Biochemist: The target is the bacterial membrane iron-sulfur containing protein FtrD-like domain-containing protein: MLFLILIPLSAISAQKKESKETVGKSDVISYPVSDFKDGKAKFYAYESNGVKIKYFILKSSDGVIRAAFDACDVCFKHKQGYYQEGDQMVCRRCGQKFPSSKVNEVKGGCNPAPLNRKIEGNKVIINKSDILEGEFYFSQ

The starting binder is a nanobody, numbered sequentially rather than by an antibody scheme: QVQLVESGGALVQPGGSLRLSCAASGFTVGSYNMRWYRQAPGKEREWVAGMKKNSDLTSYEDSVKGRFTISRDDARNTVYLQMNSLKPEDTAVYYCNVVIGRDYWGQGTQVTVSS

Predicted complex (target, then binder):
């Protein structure tokens, strides 16, 4: 639980103190690619401004590492998210099934909302700013 | 360069209404998720309402649902919070927020609901 103290209460002060802002590792969250070898979706949470933003990462059947928020545009208000059934992600609210290979490829409706990710060497890299864009889905 | 300026806070009686404004510069409000937060004395800052980028999709904290409405005016590059049926519990400093690489906040505007 890293550093609640650093961020939300001092946004203007932090902005004025950004005199040497270099993109550092603290601007990202990384995961070993090996965490996803088994094809099982792994679920994570990032806490910011009192909101727990939930997302998942998986290696789809086509071998691609994919990430999405545990929410969609239609069902997010029910706060139920997704579970994995074989090679598909299933919305707990509406029951629709989405092939894992379409995560990140299709957006809108009950598709899991895309979360940008990048592979660098043996690591999956996610920008914290991209995670924070999902706050919309998880704000209470 | 990114800047948010809230205005419209005032002292109002219970049951009254206020409209807060968040004037934005350095970015286009419709292109980013826009949020209102509030912070009461001695409490943590809490999320109040949000509007999703490139859409009219909105979401509200349970205690304000049905009473508060977030909206935006793209021509004025401004986000609003219409607050109706105000209660003493709504007393707080209200902040506008956007994330563009990192969080940006305005200075806040004080809303006081008191008889």
């Amino acid at each position: 639980m890293l550093f609640l103290i650093l961020i939300p209460l001092s946004a203007i002060s932090a902005q004025k103190k950004e005199s040497k802002e270099t993109v550092g590792k603290s601007d990202v969250i990384s995961y070993p690619v090996s965490d996803f070898k088994d094809g099982k979706a792994k679920f994570y949470a990032y806490e910011s401004n009192g909101v727990k933003i939930k997302y998942f990462i998986l290696k789809s059947s086509d071998g691609v590492i994919r990430a999405a928020f545990d929410a969609c545009d239609v069902c997010f208000k029910h706060k139920q998210g997704y579970y994995q059934e074989g090679d598909q992600m299933v919305c707990r609210r509406c029951g629709q099934k989405f092939p894992s290979s379409k995560v990140n490829e299709v957006k809108g409706g009950c598709n899991p909302a895309p979360l940008n990710r990048k592979i660098e060497g043996n690591k999956v890299i996610i920008n914290k700013s991209d995670i924070l864009e999902g706050e919309f889905y998880f704000s209470q | 360069q990114v800047q948010l300026v809230e205005s419209g806070g005032a002292l109002v009686q219970p049951g009254g209404s206020l409209r807060l404004s968040c004037a934005a510069s350095g970015f286009t409000v419709g292109s980013y998720n826009m949020r209102w937060y509030r912070q009461a004395p001695g409490k943590e800052r809490e999320w109040v309402a949000g509007m999703k980028k490139n859409s009219d999709l909105t979401s509200y904290e349970d205690s304000v649902k049905g009473r508060f409405t977030i909206s935006r005016d793209d021509a004025r590059n401004t986000v609003y919070l219409q607050m109706n049926s105000l209660k003493p519990e709504d007393t707080a400093v209200y902040y506008c927020n956007v994330v563009i690489g990192r969080d940006y906040w305005g200075q806040g505007t004080q809303v006081t609901v008191s008889s």

Where does it sit?

Structural biologist: All structures and binding outcomes here are predictions, untested by experiment. The nanobody sits mainly on the target's helical stretch from Ser129 to Tyr137, where acidic Glu133 and Glu135 lie among hydrophobic Leu132 and Phe136. Its CDR2 also reaches target Asp73 and Phe76.

Biochemist: Evaluate tyrosine in place of Gly101, in the binder's CDR3.

Structural biologist: Predicted affinity decreases. Glycine only grazes target Ser129, and the variant has no reliable pose. Perhaps the loop needs glycine's flexibility.

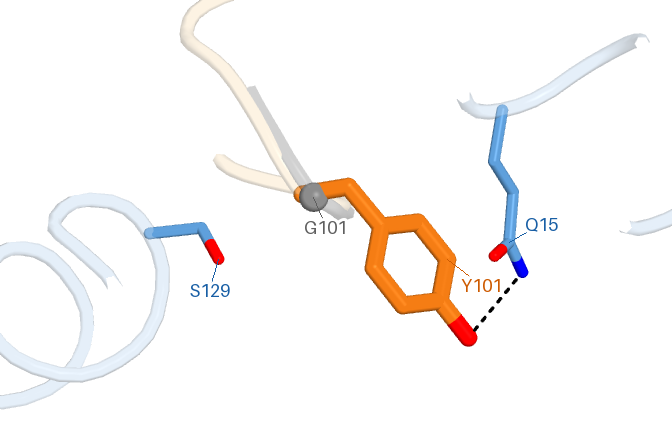
Tyrosine (orange) in place of binder Gly101 (gray), with target Gln15 and Ser129 (blue). The close-ups each come from a single predicted structure, whose polar contacts are dashed; the text counts only contacts that most of the models share.

Biochemist: How does tryptophan in place of neighboring Arg102 look for binding?

Structural biologist: Poor; modelled binding deteriorates. Arginine hardly meets target Ser129 and the variant cannot be placed confidently, so contacts don't explain the loss.

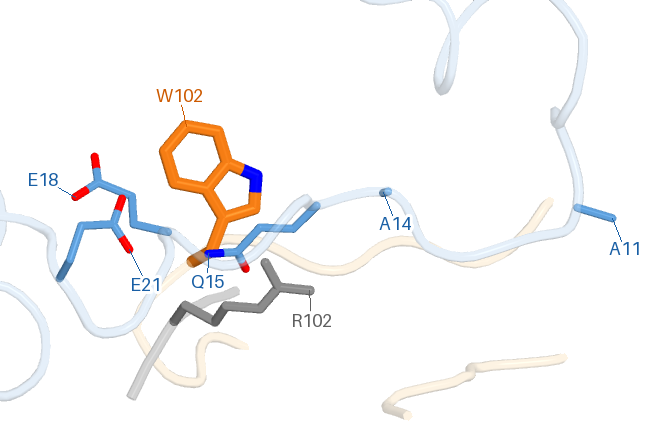
Tryptophan in place of binder Arg102, with target Gln15, Glu18 and Glu21.

Biochemist: With arginine in place of Asp103, also in CDR3, should we expect improvement?

Structural biologist: Yes, a large improvement is expected. Aspartate only brushes the target, whereas arginine forms a salt bridge with target Glu135, hydrogen-bonds to Ser48 and rests against Leu132. Its length and positive charge probably suit this acidic spot. Elsewhere, binder Ser59 gains a hydrogen bond to target Phe136's backbone, while binder Lys52 loses contact with target Tyr137. This becomes the baseline for the next round.

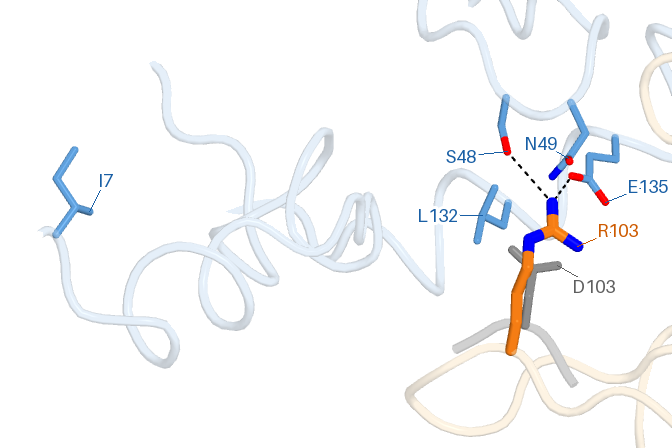
Arginine in place of binder Asp103, with target Ser48, Leu132 and Glu135.

Biochemist: Evaluate arginine in place of Asn33, in CDR1.

Structural biologist: Predicted affinity falls sharply. Asparagine hydrogen-bonds to target Glu133's backbone; the variant has no dependable pose. A second arginine near binder Arg35 may cause crowding or repulsion.

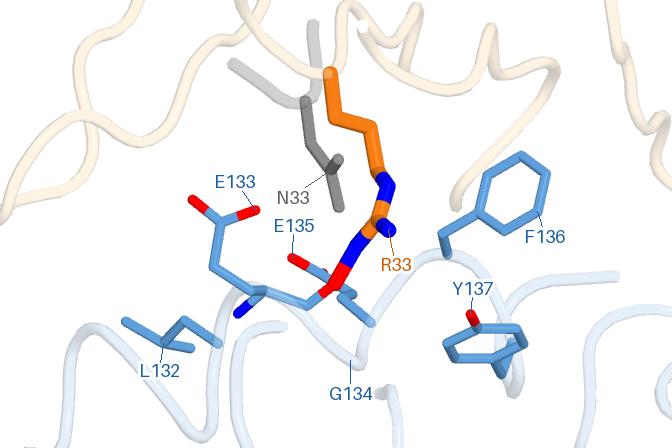
Arginine in place of binder Asn33, with target Leu132 through Tyr137.

Biochemist: How does proline in place of Val99, in CDR3, look?

Structural biologist: Very poor; computed binding drops steeply. Valine lies against target Ser129 and Leu132. The variant's pose is uncertain, but proline may distort the backbone supporting those contacts.

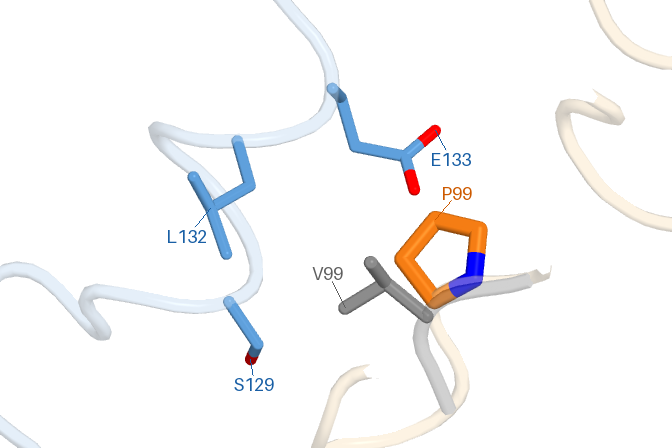
Proline in place of binder Val99, overlaid on the earlier pose, with target Ser129, Leu132 and Glu133.

Biochemist: Would arginine in place of Leu57, in CDR2, improve the binder?

Structural biologist: No, expect a large decline. Leucine touches target Asp73 and Phe136, and no convincing pose emerges with arginine. Despite the nearby acid, compact hydrophobic packing may matter more here.

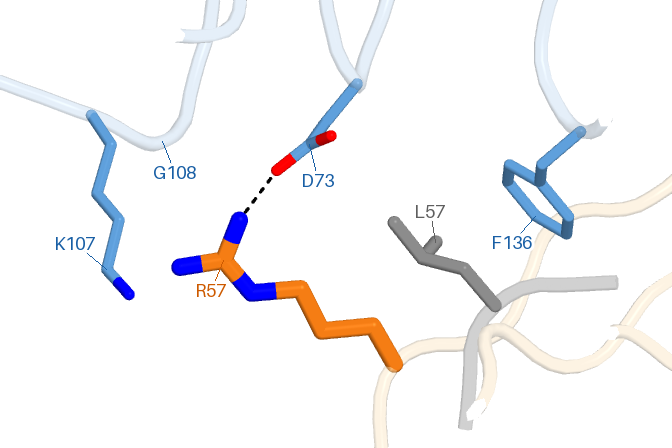
Arginine in place of binder Leu57, with target Asp73 and Phe136.

Biochemist: Evaluate asparagine in place of Ser59, in the same loop.

Structural biologist: Predicted affinity increases. Asparagine keeps serine's contacts with target Phe76 and Phe136, including the backbone hydrogen bond, and its longer amide adds one to target Ser139. The backbone of binder Tyr60 also bonds to that serine. This wider network plausibly explains the gain, and the substitution joins the baseline.

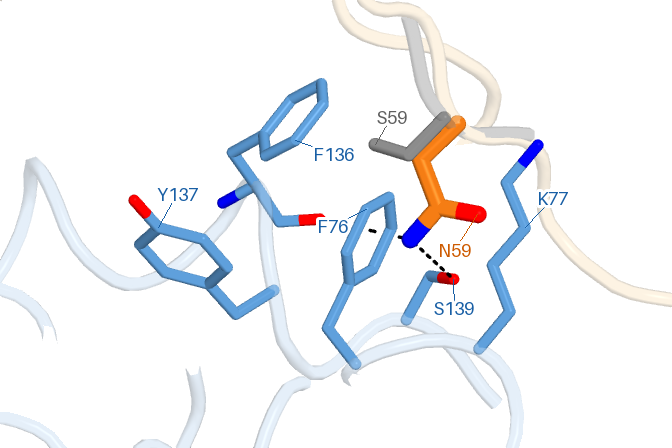
Asparagine in place of binder Ser59, with target Phe76, Phe136 and Ser139.

Biochemist: How does arginine in place of Lys52, in CDR2, look?

Structural biologist: Poor; predicted binding weakens. Both residues pair with target Asp73 and touch Phe136. Arginine even adds a hydrogen bond to target Tyr137, and binder Asn33 gains one to target Glu133, so the contacts leave the decline unexplained.

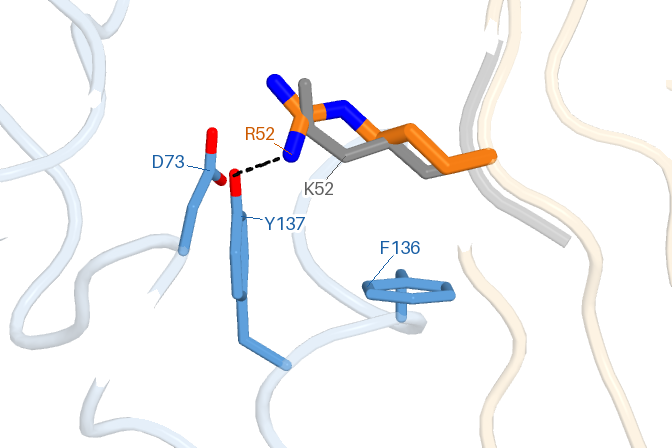
Arginine in place of binder Lys52, with target Asp73, Phe136 and Tyr137.

Biochemist: Should phenylalanine in place of binder Leu57 help?

Structural biologist: No, expect a steep decline. The ring still meets target Asp73 and Phe136, but binder Tyr60 loses its bond to target Ser139, and binder Asp62 its salt bridge with target Lys79. The extra bulk may displace the adjoining framework.

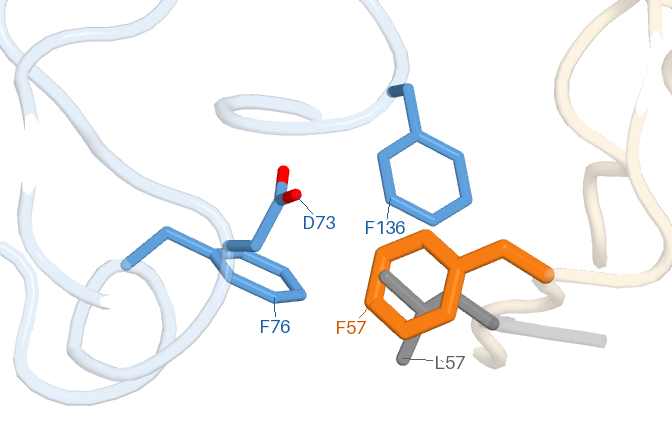
Phenylalanine in place of binder Leu57, with target Asp73, Phe76 and Phe136.

Biochemist: Evaluate isoleucine in place of Arg35, in CDR1.

Structural biologist: Computed affinity increases. Arginine's salt bridge with target Glu135 and hydrogen bond to Leu132's backbone give way to simple packing against Glu135. In the binder's framework, Trp47 now bonds to target Glu135's backbone and touches Phe136, while binder Trp105 meets target Asn49. A smaller side chain seemingly lets the framework settle closer. The baseline now includes Ile35.

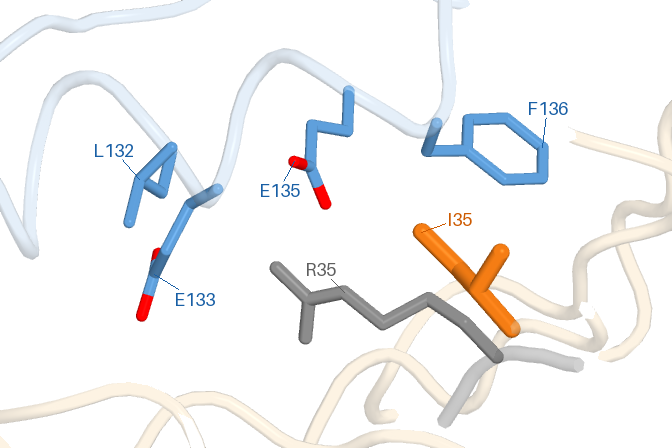
Isoleucine in place of binder Arg35, with target Leu132, Glu135 and Phe136.

Biochemist: On this baseline, how does arginine in place of binder Asn33 look?

Structural biologist: Unremarkable, with predicted binding about unchanged. The backbone hydrogen bond moves from target Glu133 to Leu132, and arginine pairs with target Glu135. Both it and binder Lys53 lean on target Glu133. It assumes the former role of binder Arg35, whose absence may explain why it is now tolerated. The baseline keeps Asn33.

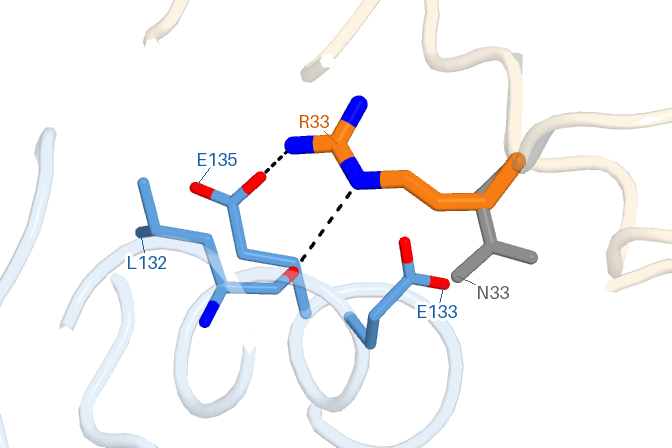
Arginine in place of binder Asn33, the old binder overlaid on the new pose, with target Leu132, Glu133 and Glu135.

Biochemist: With proline in place of binder Leu57, should we expect improvement?

Structural biologist: No, expect a large decline. Proline keeps contact with target Phe136 but trades Asp73 for Phe76. Its short, rigid ring may fit less well or strain CDR2.

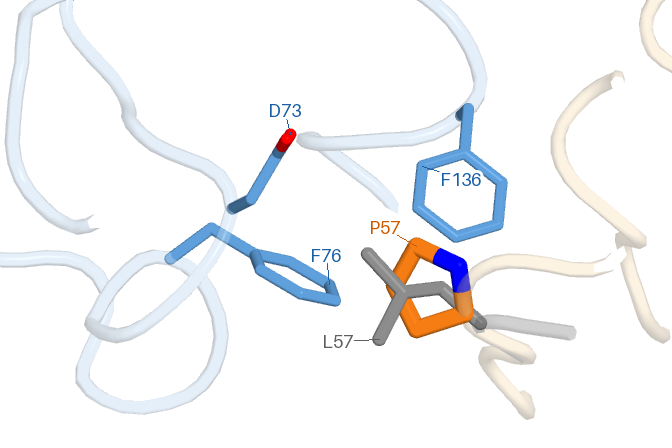
Proline in place of binder Leu57, with target Asp73, Phe76 and Phe136.

Biochemist: Evaluate tyrosine in place of binder Arg103.

Structural biologist: Predicted affinity decreases. In this baseline, arginine forms salt bridges with target Glu21 and Glu135. Tyrosine still touches target Leu132 and hydrogen-bonds to Ser48, Asn49 and Glu135, but apparently cannot make up for the charge. Binder Ile35 also loses contact with target Glu135.

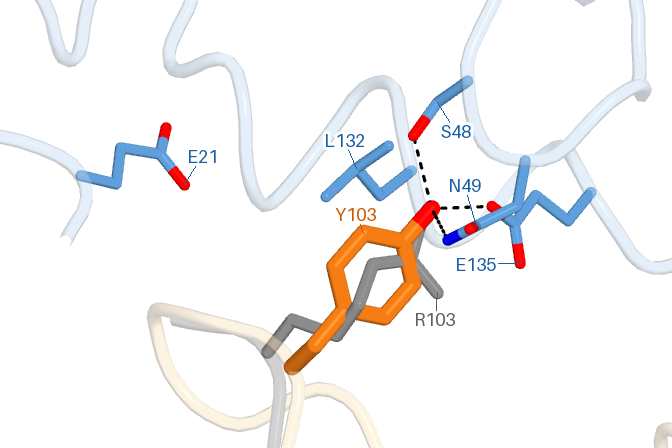
Tyrosine in place of binder Arg103, with target Glu21, Ser48, Asn49 and Glu135.

Biochemist: How does tryptophan in place of binder Ile35 look?

Structural biologist: Very poor; modelled binding deteriorates greatly. Tryptophan adds a hydrogen bond to target Glu135 and contact with Phe136. However, binder Asn33 and Trp47 lose their bonds to the target backbone, and Trp47 comes off target Phe136. The large ring probably crowds out its neighbors.

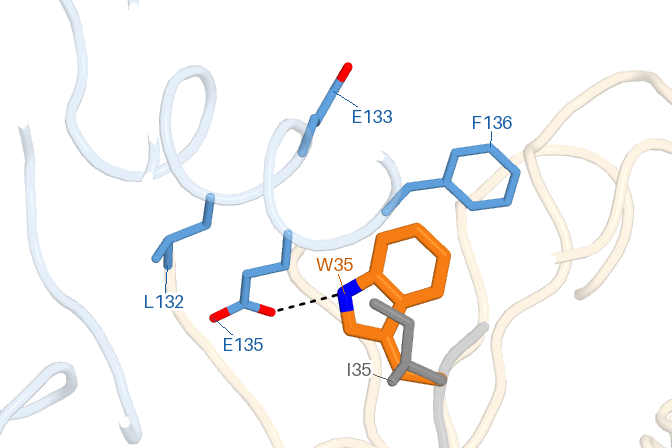
Tryptophan in place of binder Ile35, the old binder overlaid on the new pose, with target Glu135 and Phe136.

Biochemist: Would asparagine in place of binder Arg103 bring improvement?

Structural biologist: No, expect a severe decline. Short and neutral, it only skims target Asn49 and Leu132, losing the salt bridges and the bond to target Ser48. Binder Ile35 and Trp47 lose contacts too, suggesting that arginine helps seat them.

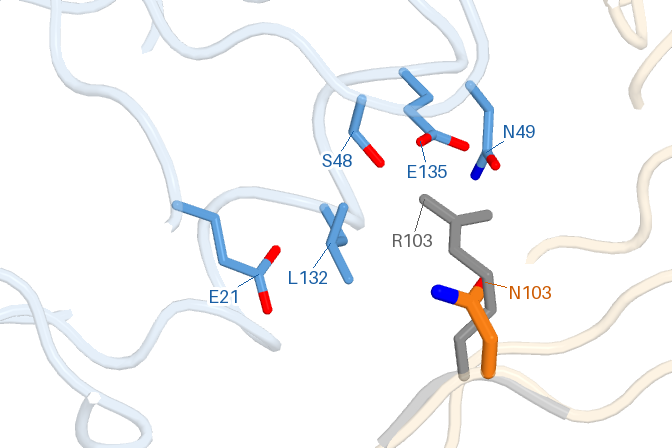
Asparagine in place of binder Arg103, with target Glu21, Asn49, Leu132 and Glu135.

Biochemist: Evaluate aspartate in place of binder Asn33.

Structural biologist: Predicted affinity decreases. Aspartate cannot donate asparagine's hydrogen bond to target Glu133's backbone, and this acidic surface probably repels it. Binder Lys52 also loses its salt bridge with target Asp73, and binder Ile35 and Trp47 lose packing.

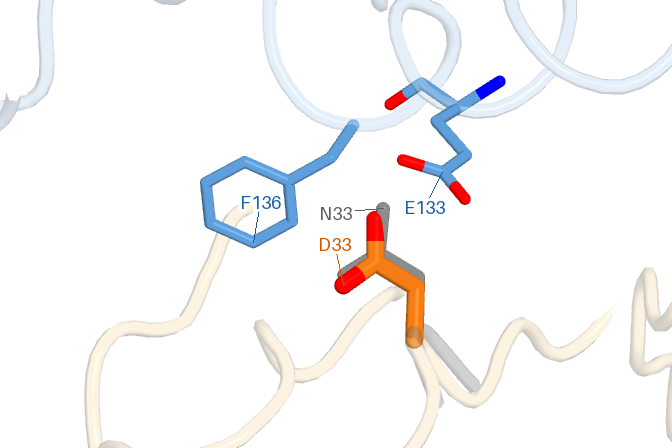
Aspartate in place of binder Asn33, with target Glu133 and Phe136.

Biochemist: Which design comes out best?

Structural biologist: The one carrying Ile35, Asn59 and Arg103, with a confidently modelled interface and far better predicted binding than the start: QVQLVESGGALVQPGGSLRLSCAASGFTVGSYNMIWYRQAPGKEREWVAGMKKNSDLTNYEDSVKGRFTISRDDARNTVYLQMNSLKPEDTAVYYCNVVIGRRYWGQGTQVTVSS

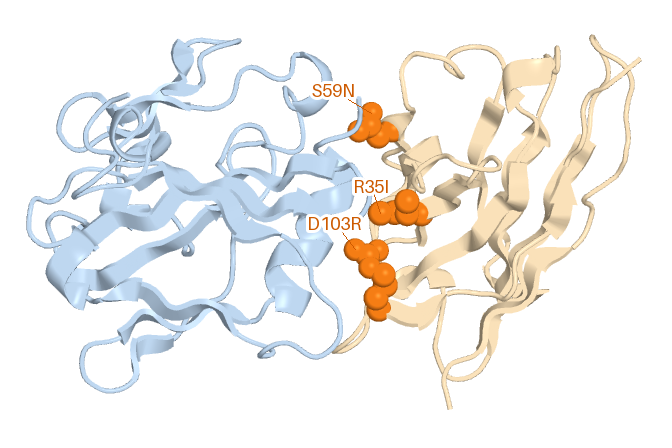
The final complex, with the target pale blue, the binder pale orange and the substituted side chains as orange spheres.

Biochemist: So what does this target want from a binder?

Structural biologist: The predictions favor a long, positive side chain at binder position 103, reaching target Glu21 and Glu135. They favor an amide at binder position 59, bonding to target Phe136 and Ser139, and a modest hydrophobic residue at binder position 35, apparently leaving room for framework Trp47. On the binder, they also favor keeping Leu57 and Val99 for packing, Lys52 for its salt bridge and a hydrogen-bond donor at 33.

They disfavor acids at binder positions 33 and 103, proline at 57 or 99, arginine at 52 or 57 or at 33 and 35 together, and the aromatics tried at 35, 57 and 101 through 103. An added contact can cost the neighbors theirs, so judge each substitution across the whole interface.